Mutations in a nanobody modelled against a CENP-V/GFA domain protein

The surface that the nanobody covers takes in the target's N-terminal segment, the strands beside it, a cysteine-containing loop and an acidic patch at the start of a short helix. The target is a CENP-V/GFA domain-containing protein from Hyphomicrobiales. All structures and changes in binding described here are computed, and none has been measured.

Target sequence: MNGEKLHTGSCRCGLIGAEARADPILCSYCHCRDCRKQTGAPVMAFVGFREGDLAWLGQPQTWRSGGVERSFCGNCGSQIGYRDDQLPGEVYLSLGFMDAPENYPPTLHAFESRRLPFLHLDDDLPRYAGFSIGR

Starting nanobody sequence: EVQLVESGGGLVQAGGSLRLSCAASGFDISRYRNYWYRQAPGKEREWVAAIMDNGTLNYADSVKGRFTISRDNSKNTVYLQMNSLKPEDTAVYYCNVLIIDESRDVYRYWGQGTQVTVSS

Co-folded model of the target and the binder:
């Protein structure tokens, strides 16, 4: 259908893309140590989708540790997605992977107990020590 | 008005070649991502190839090494060169574009499609 609104993302080199017609199920900050180690950034932001709502352009590489799977572009190293065995059927895309990231403001902070003390985010969002409520 | 018009489809024998064209109007093709999709009878529409907005080219595994996507910005046209065609390449081929508007919404526009038939 022409003019149909989509959610899209792409890696830095363009080799990997993802698209969804349905809206994200969750947009969040994550302060956990693993996200910092994986990205090199002081905080991560995610745009979560149901796995069945995503269509992929190209195939990201994956790395699994424990119950967590991270995906990335094998050509440029872009961090792309996150799956957790405790969150079946959900894929969390990196906010920076989204083509219009300004459309996906986080709605909460997860793992706030791990936030770096010099990082100050001036918002009134709910803050959880671990996963958000109901997770 | 955004419009995409495909041409160049036809009947070809297995092992042959075709070049599809997608003439664009109402926008600058070089600013956005461009795709080819195809749909065989009784099947879901499937992705074939893409030019990303940074110029990177991507292909579905089933067509890698046989198909080449390209564009000519001076003609505002996207192409799909299809070589070593197989009967399973028989489909209606659609081009499309992914456009980000002033409100930062992302939209996809489709052409009408062009039939490719590969005889054995």

Residues are numbered sequentially along each chain, not by an antibody scheme. In the starting model, the binder's CDR3 runs along the target's N-terminus. Binder V106 forms a backbone hydrogen bond with target L6, binder L98 and V106 rest on target T8, and binder Y107, Y109 and framework W110 cover target N2 to K5. Salt bridges join binder R33, R104, D105 and R108 to target D99, E102, K5 and E19, respectively, and binder M52 in CDR2 touches target G14. Each design is made from, and compared with, the best one so far, called the incumbent. Mutations always refer to the binder.

R108H, in CDR3, makes predicted binding much weaker. The arginine forms a salt bridge with target E19, whereas the histidine design has no reliable docked position. Histidine is shorter and mostly uncharged at neutral pH, so it probably cannot replace that pairing. The starting design remains the incumbent.

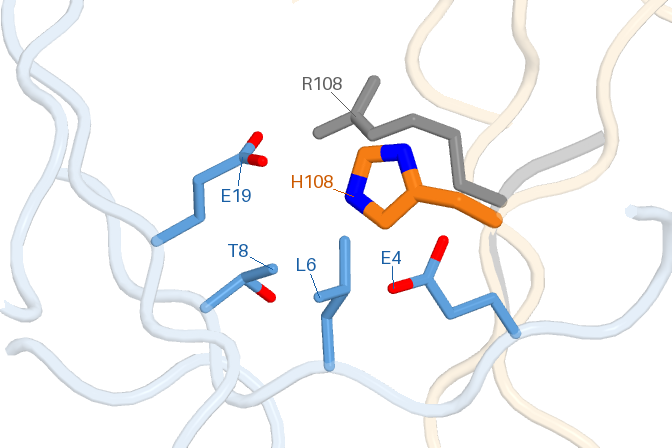
R108H near target E4, L6, T8 and E19, with the old side chain in gray, the new one in orange and target residues in blue. These views use one predicted model apiece and draw its polar contacts as dashes; only those that persist from model to model count as bonds in the text.

With R104F/V106S/Y107L/R108I, the modelled interaction gets weaker and the placement of the binder becomes uncertain. These CDR3 mutations remove the arginines that pair with target E102 and E19, the valine on target T8 and the aromatic ring lying over target G3, E4 and K5. The loss cannot be assigned to any one of them, and none is kept.

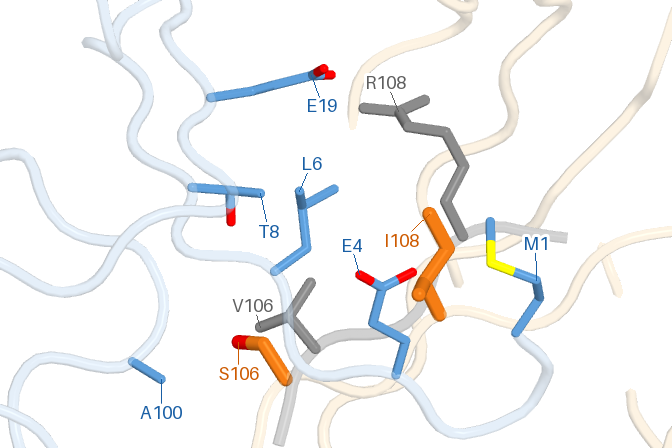
R108I and V106S, with target M1, E4, L6, T8, E19 and A100.

D28T leaves predicted binding about the same. Neither aspartate nor threonine at this CDR1 position makes a lasting contact with the target, which fits the indifference to losing a negative charge. The incumbent is unchanged.

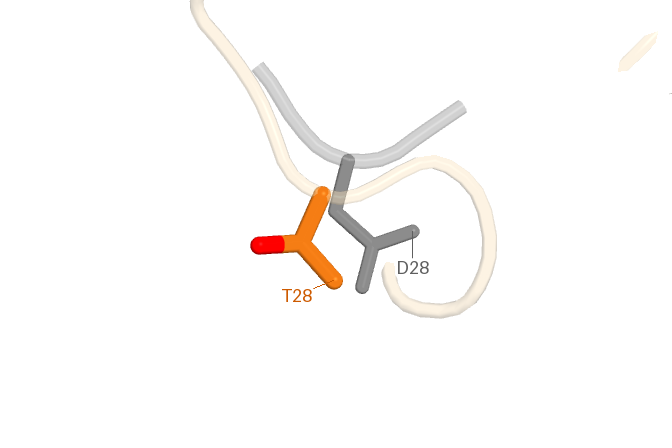
D28T, with no target residue close enough to be drawn.

I29G/R33K/D105E comes out ahead in the prediction and becomes the incumbent. Position 29 in CDR1 is off the interface before and after. Nearby K33 keeps the salt bridge to target D99, and E105 in CDR3 keeps both the packing and the salt bridge with target K5. New contacts appear elsewhere: binder R31 pairs with target E102, binder Y35 meets target G14, and binder I100 lies against target D99. The mutations may let the loops settle more closely onto the target, although their separate contributions are unknown.

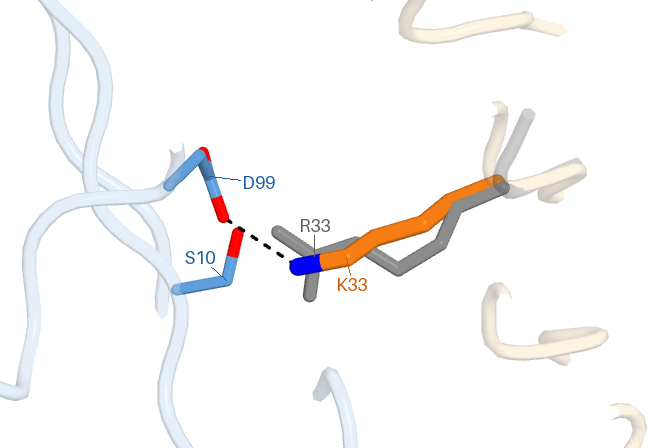
R33K with target S10 and D99, the old binder laid onto the new pose.

The R108N design underperforms in silico by a wide margin and is discarded. In the incumbent, R108 both pairs with target E19 and leans on target L57; with asparagine, no dependable complex emerges. A short, neutral amide offers neither the charge nor the reach of arginine, which suggests the same shortcoming as with histidine.

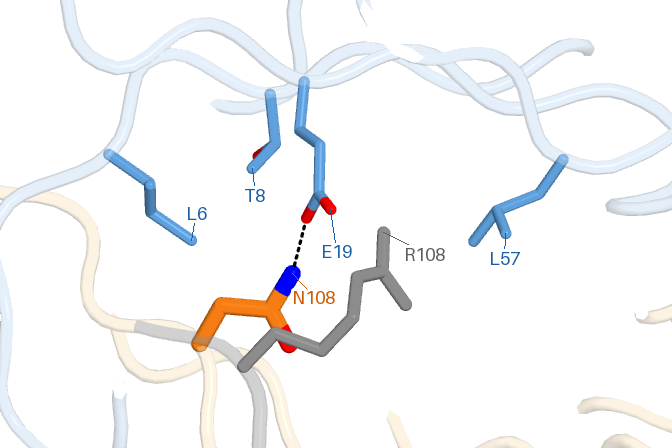
R108N, with target L6, T8, E19 and L57.

Predicted binding is much weaker for L98F/V106I/R108D/Y109W, and these CDR3 mutations are not retained. The binder shifts on the target. F98 touches target L6 and T8 where leucine touched T8 and D99, and I106 keeps the backbone bond to target L6 but leaves T8. W109 covers target N2 and G3 as tyrosine did. D108 finds a salt bridge with target R21, a backbone bond with G3 and packing on L6, but places its negative charge near E19, formerly the arginine's partner. Binder R31, Y35 and M52 also lose their contacts with target E102, G14 and C13, respectively. Repulsion and added bulk may both contribute, and the new contacts evidently do not compensate.

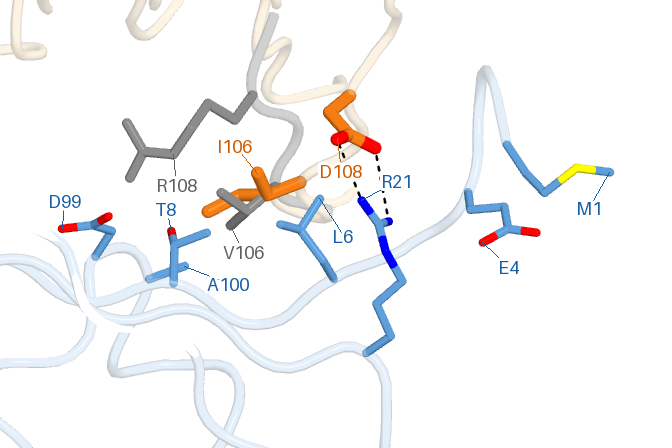
R108D and V106I, with target M1, E4, L6, T8, R21, D99 and A100.

I100R falls far behind in the prediction, so the isoleucine stays. This CDR3 residue lies against target D99, and with arginine the binder has no well-defined position. A positive charge might seem suited to an acidic patch, but binder K33 and R31 already pair with target D99 and E102. One interpretation is that another long cation crowds them, where a compact nonpolar side chain fits.

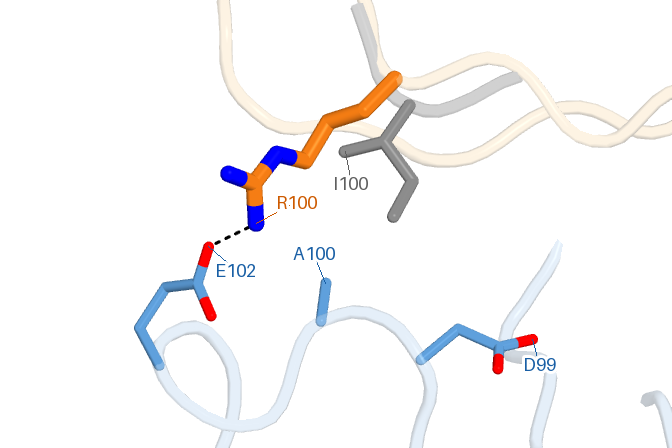
I100R, with target D99, A100 and E102.

Y109S makes the modelled interaction much weaker and is rejected. The CDR3 tyrosine rests on target N2 and G3, while the serine design cannot be placed with confidence. Glycine leaves the backbone exposed to a flat ring, a surface that serine is too small to cover. The ring may also support the shape of CDR3 itself.

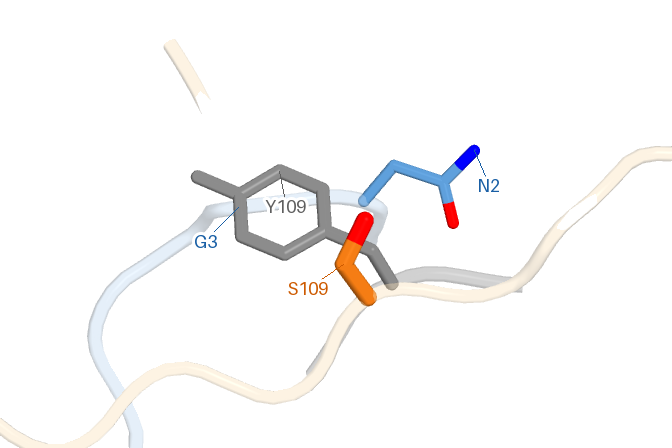
Y109S, with target N2 and G3.

N58I/V106Y/Y109L also comes out far behind in the prediction, and the incumbent stands. N58 in CDR2 touches target C13 and hydrogen-bonds to its backbone, which an isoleucine side chain cannot do. The design also puts a large ring where valine fits against target T8 and removes the ring over target N2 and G3. Any of these could account for the absence of a convincing binding mode.

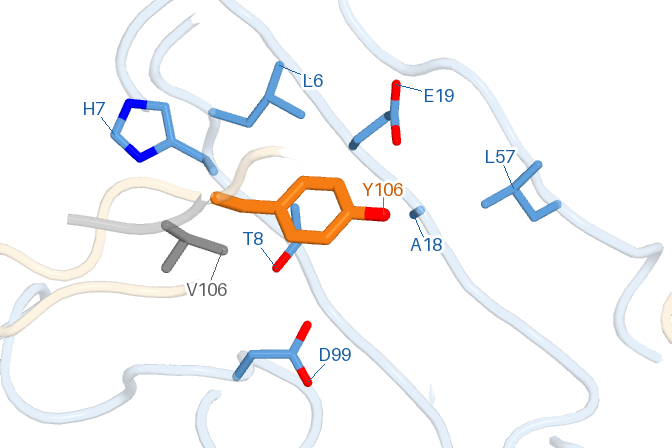
V106Y with target L6, H7, T8, A18, E19, L57 and D99, the variant laid onto the earlier design's pose.

R104L outperforms the incumbent in silico and replaces it. By this stage R104 no longer forms its original salt bridge with target E102, which pairs with binder R31 instead. It only packs against E102 and hydrogen-bonds to target N103 through the backbone, and leucine preserves both interactions. The contacts alone do not explain the gain, but leucine may provide the same packing with less flexibility and without an unpaired charge.

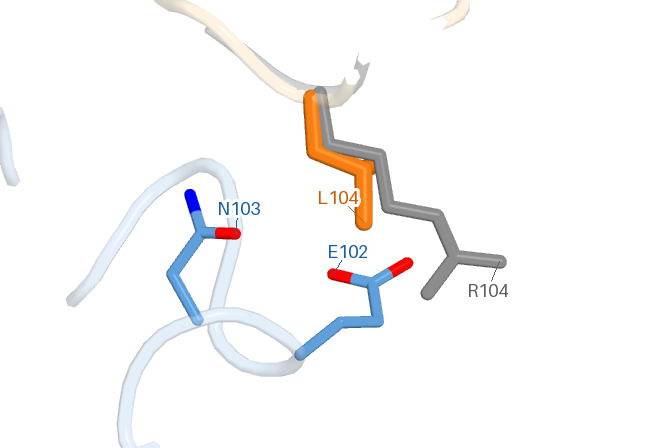
R104L, with target E102 and N103.

With Y35F, predicted binding is stronger, and the mutation is carried forward. The CDR1 tyrosine lies on target G14 and hydrogen-bonds to target S10; phenylalanine keeps only the packing. Elsewhere, binder R31 and framework W47 gain hydrogen bonds to the backbone of target D99 and G14, respectively, and binder I100 reaches target A100, while binder E105 loses its salt bridge with target K5. Removing the hydroxyl apparently permits a slightly different seating that is worth more than the bonds given up.

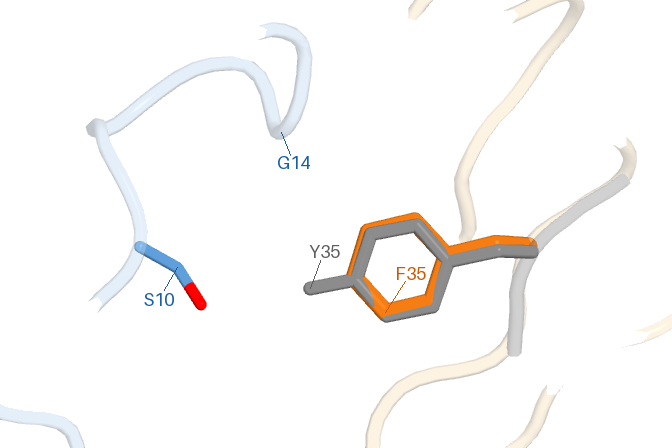
Y35F, with target S10 and G14.

The modelled interaction gets much weaker with R31I/L98A/I100V/L104M, which is dropped. Isoleucine cannot reproduce the bonds from R31 to target D99 and E102. Alanine and valine shrink the side chains that cover target T8, D99 and A100, and methionine replaces the leucine on target E102. No trustworthy arrangement is found, plausibly because the whole contact with the acidic patch is disturbed at once.

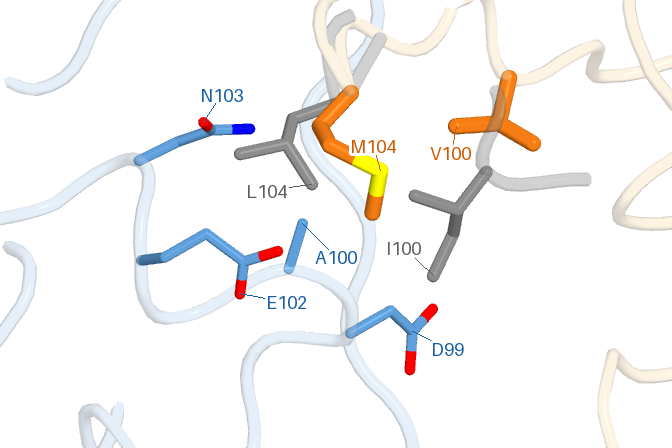
L104M and I100V, with target D99, A100, E102 and N103.

L104G comes out behind in the prediction, so leucine is retained. Glycine keeps the backbone hydrogen bond to target N103 but has no side chain to lay against target E102. Binder E105 regains its salt bridge with target K5, while binder R31 loses its bond to the backbone of target D99. Together with R104L, this suggests that position 104 benefits from side-chain packing and does not need a charge.

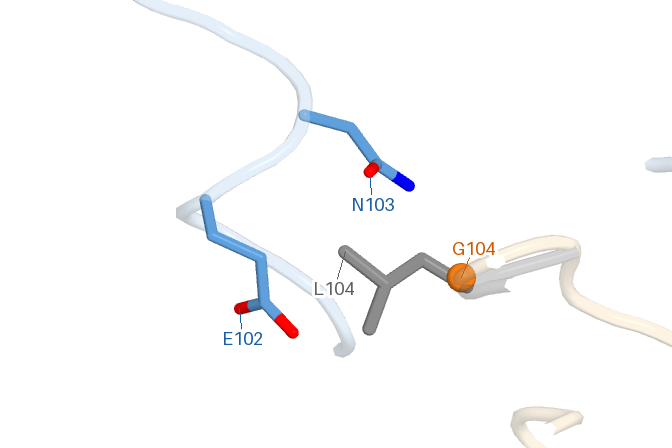
L104G, with target E102 and N103.

F35Y/L104I/Y107L/Y109F strongly underperforms in silico and is set aside, with no settled pose to inspect. It restores the less favorable tyrosine beside target G14, changes the branching of the side chain on target E102 and removes the ring over target G3, E4 and K5. Binder Y109 has no persistent target contact in this incumbent, so the effect of losing its hydroxyl is especially hard to judge.

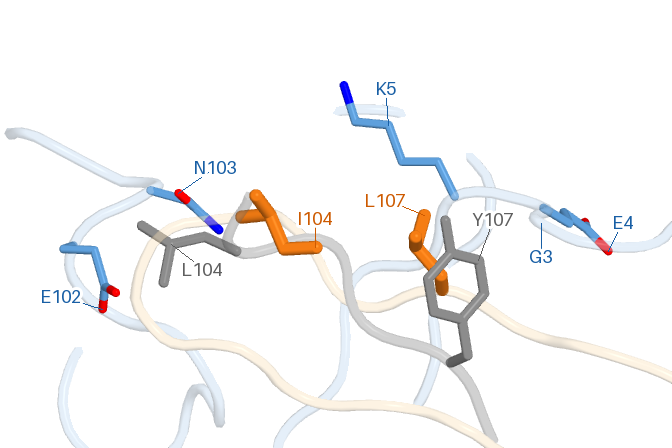
Y107L and L104I, with target G3, E4, K5, E102 and N103.

For N58F/Y107L/R108K, predicted binding is much weaker, and the incumbent is kept. The binder's position is again unresolved. Phenylalanine cannot make the hydrogen bond from N58 to target C13, and leucine offers the target's N-terminal segment less surface than Y107 does. Lysine preserves the charge facing target E19, but the accompanying mutations leave it unclear whether lysine alone could replace arginine.

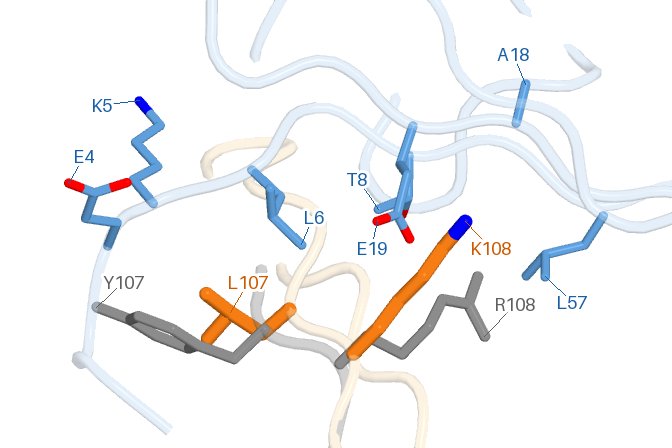
R108K and Y107L with target E4, K5, L6, T8, A18, E19 and L57, the variant laid onto the earlier design's pose.

L98K/L104S/V106Q/Y107S leaves the modelled interaction far weaker and is not adopted. In the incumbent these CDR3 residues pack against target T8, D99, E102 and the stretch from G3 to K5. All become charged or polar, and no credible complex results. The likely cost is the loss of nonpolar surface along the loop, even though the backbone groups that bond to target L6 and N103 are still present.

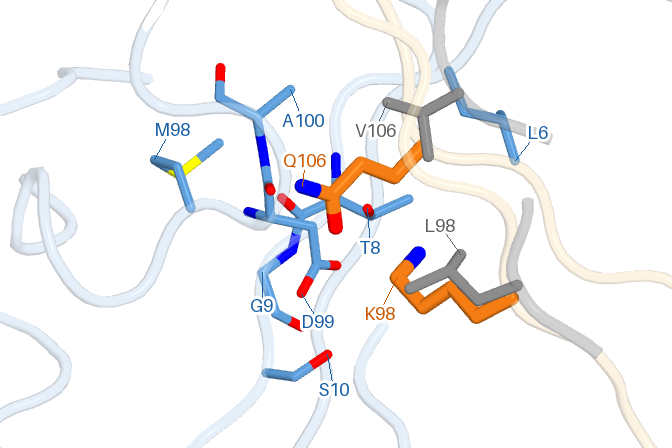
L98K and V106Q with target L6, T8, G9, S10, M98, D99 and A100, the variant laid onto the earlier design's pose.

R31V/V106L/R108E finishes far behind the incumbent in the prediction and is discarded. Valine removes the arginine that binds target D99 and E102, leucine enlarges the side chain at target T8, and glutamate reverses the charge that faces target E19. The model gives no firm placement, consistent with the loss of charge pairing on both sides of the interface, though no mutation is tested separately.

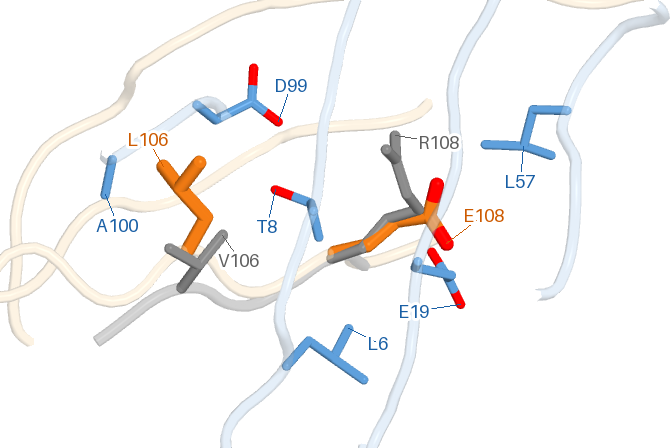
R108E and V106L with target L6, T8, E19, L57, D99 and A100, the variant laid onto the earlier design's pose.

D28T/S30G/D101T/S103G gives stronger predicted binding and becomes the incumbent. None of these CDR1 and CDR3 positions holds a stable target contact before or after. Binder R31 even loses its salt bridge with target E102, and binder I100 no longer touches target A100, so the contacts do not explain the gain. Glycines may ease the loop conformations, and removing aspartates may reduce repulsion from the acidic patch, although D28T alone made no clear difference in the starting design.

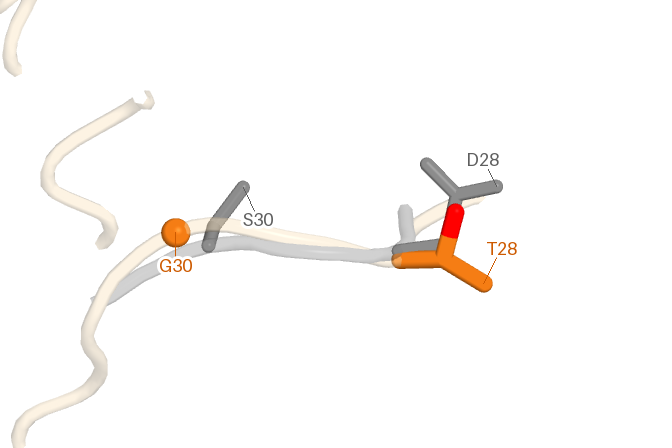
D28T and S30G, with no target residue close enough to be drawn.

This design is the best overall. It carries D28T/I29G/S30G/R33K/Y35F/D101T/S103G/R104L/D105E, its predicted binding is much stronger than that of the starting nanobody, and its interface is modelled with confidence.

Final nanobody sequence: EVQLVESGGGLVQAGGSLRLSCAASGFTGGRYKNFWYRQAPGKEREWVAAIMDNGTLNYADSVKGRFTISRDNSKNTVYLQMNSLKPEDTAVYYCNVLIITEGLEVYRYWGQGTQVTVSS

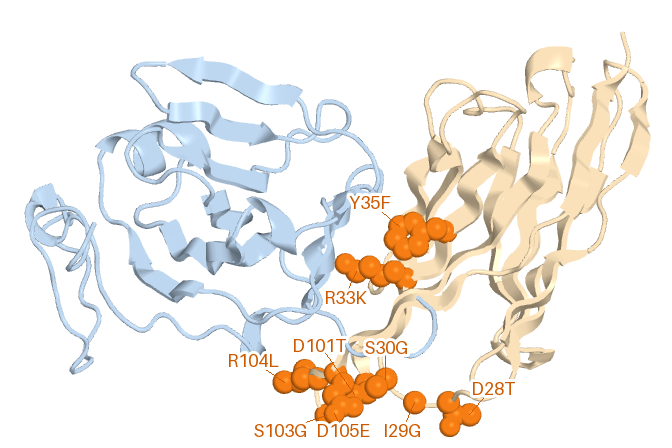
The whole final complex, with the target in pale blue, the binder in pale orange and the side chains that differ from the start as orange spheres.

The predictions favor a binder whose CDR3 follows the target's N-terminal segment. Binder V106 supplies a backbone bond to target L6 and, with L98, compact nonpolar packing on target T8. Aromatic side chains at binder 107 and 109 cover target N2 to K5, with E105 paired to target K5 and W110 contacting target N2 and L57. The clearest preference is for arginine at binder 108, reaching target E19 and L57. Single mutations support the choices at 108 and 109, whereas the evidence for 98, 106 and 107 comes only from combinations.

At the acidic patch, the predictions favor binder K33 and R31 bonding to target D99, flanked by nonpolar I100 and L104 on target D99 and E102. At the cysteine-containing loop, they favor phenylalanine over tyrosine at binder 35, with W47 and M52 packing on target C13 and G14 and N58 bonding to the backbone of C13. Small, neutral residues at binder 28 to 30, 101 and 103 are compatible with this arrangement. The changes to avoid are a shorter neutral or acidic residue at 108, arginine at 100, serine at 109, glycine at 104 and wholesale replacement of the CDR3 packing residues with polar ones.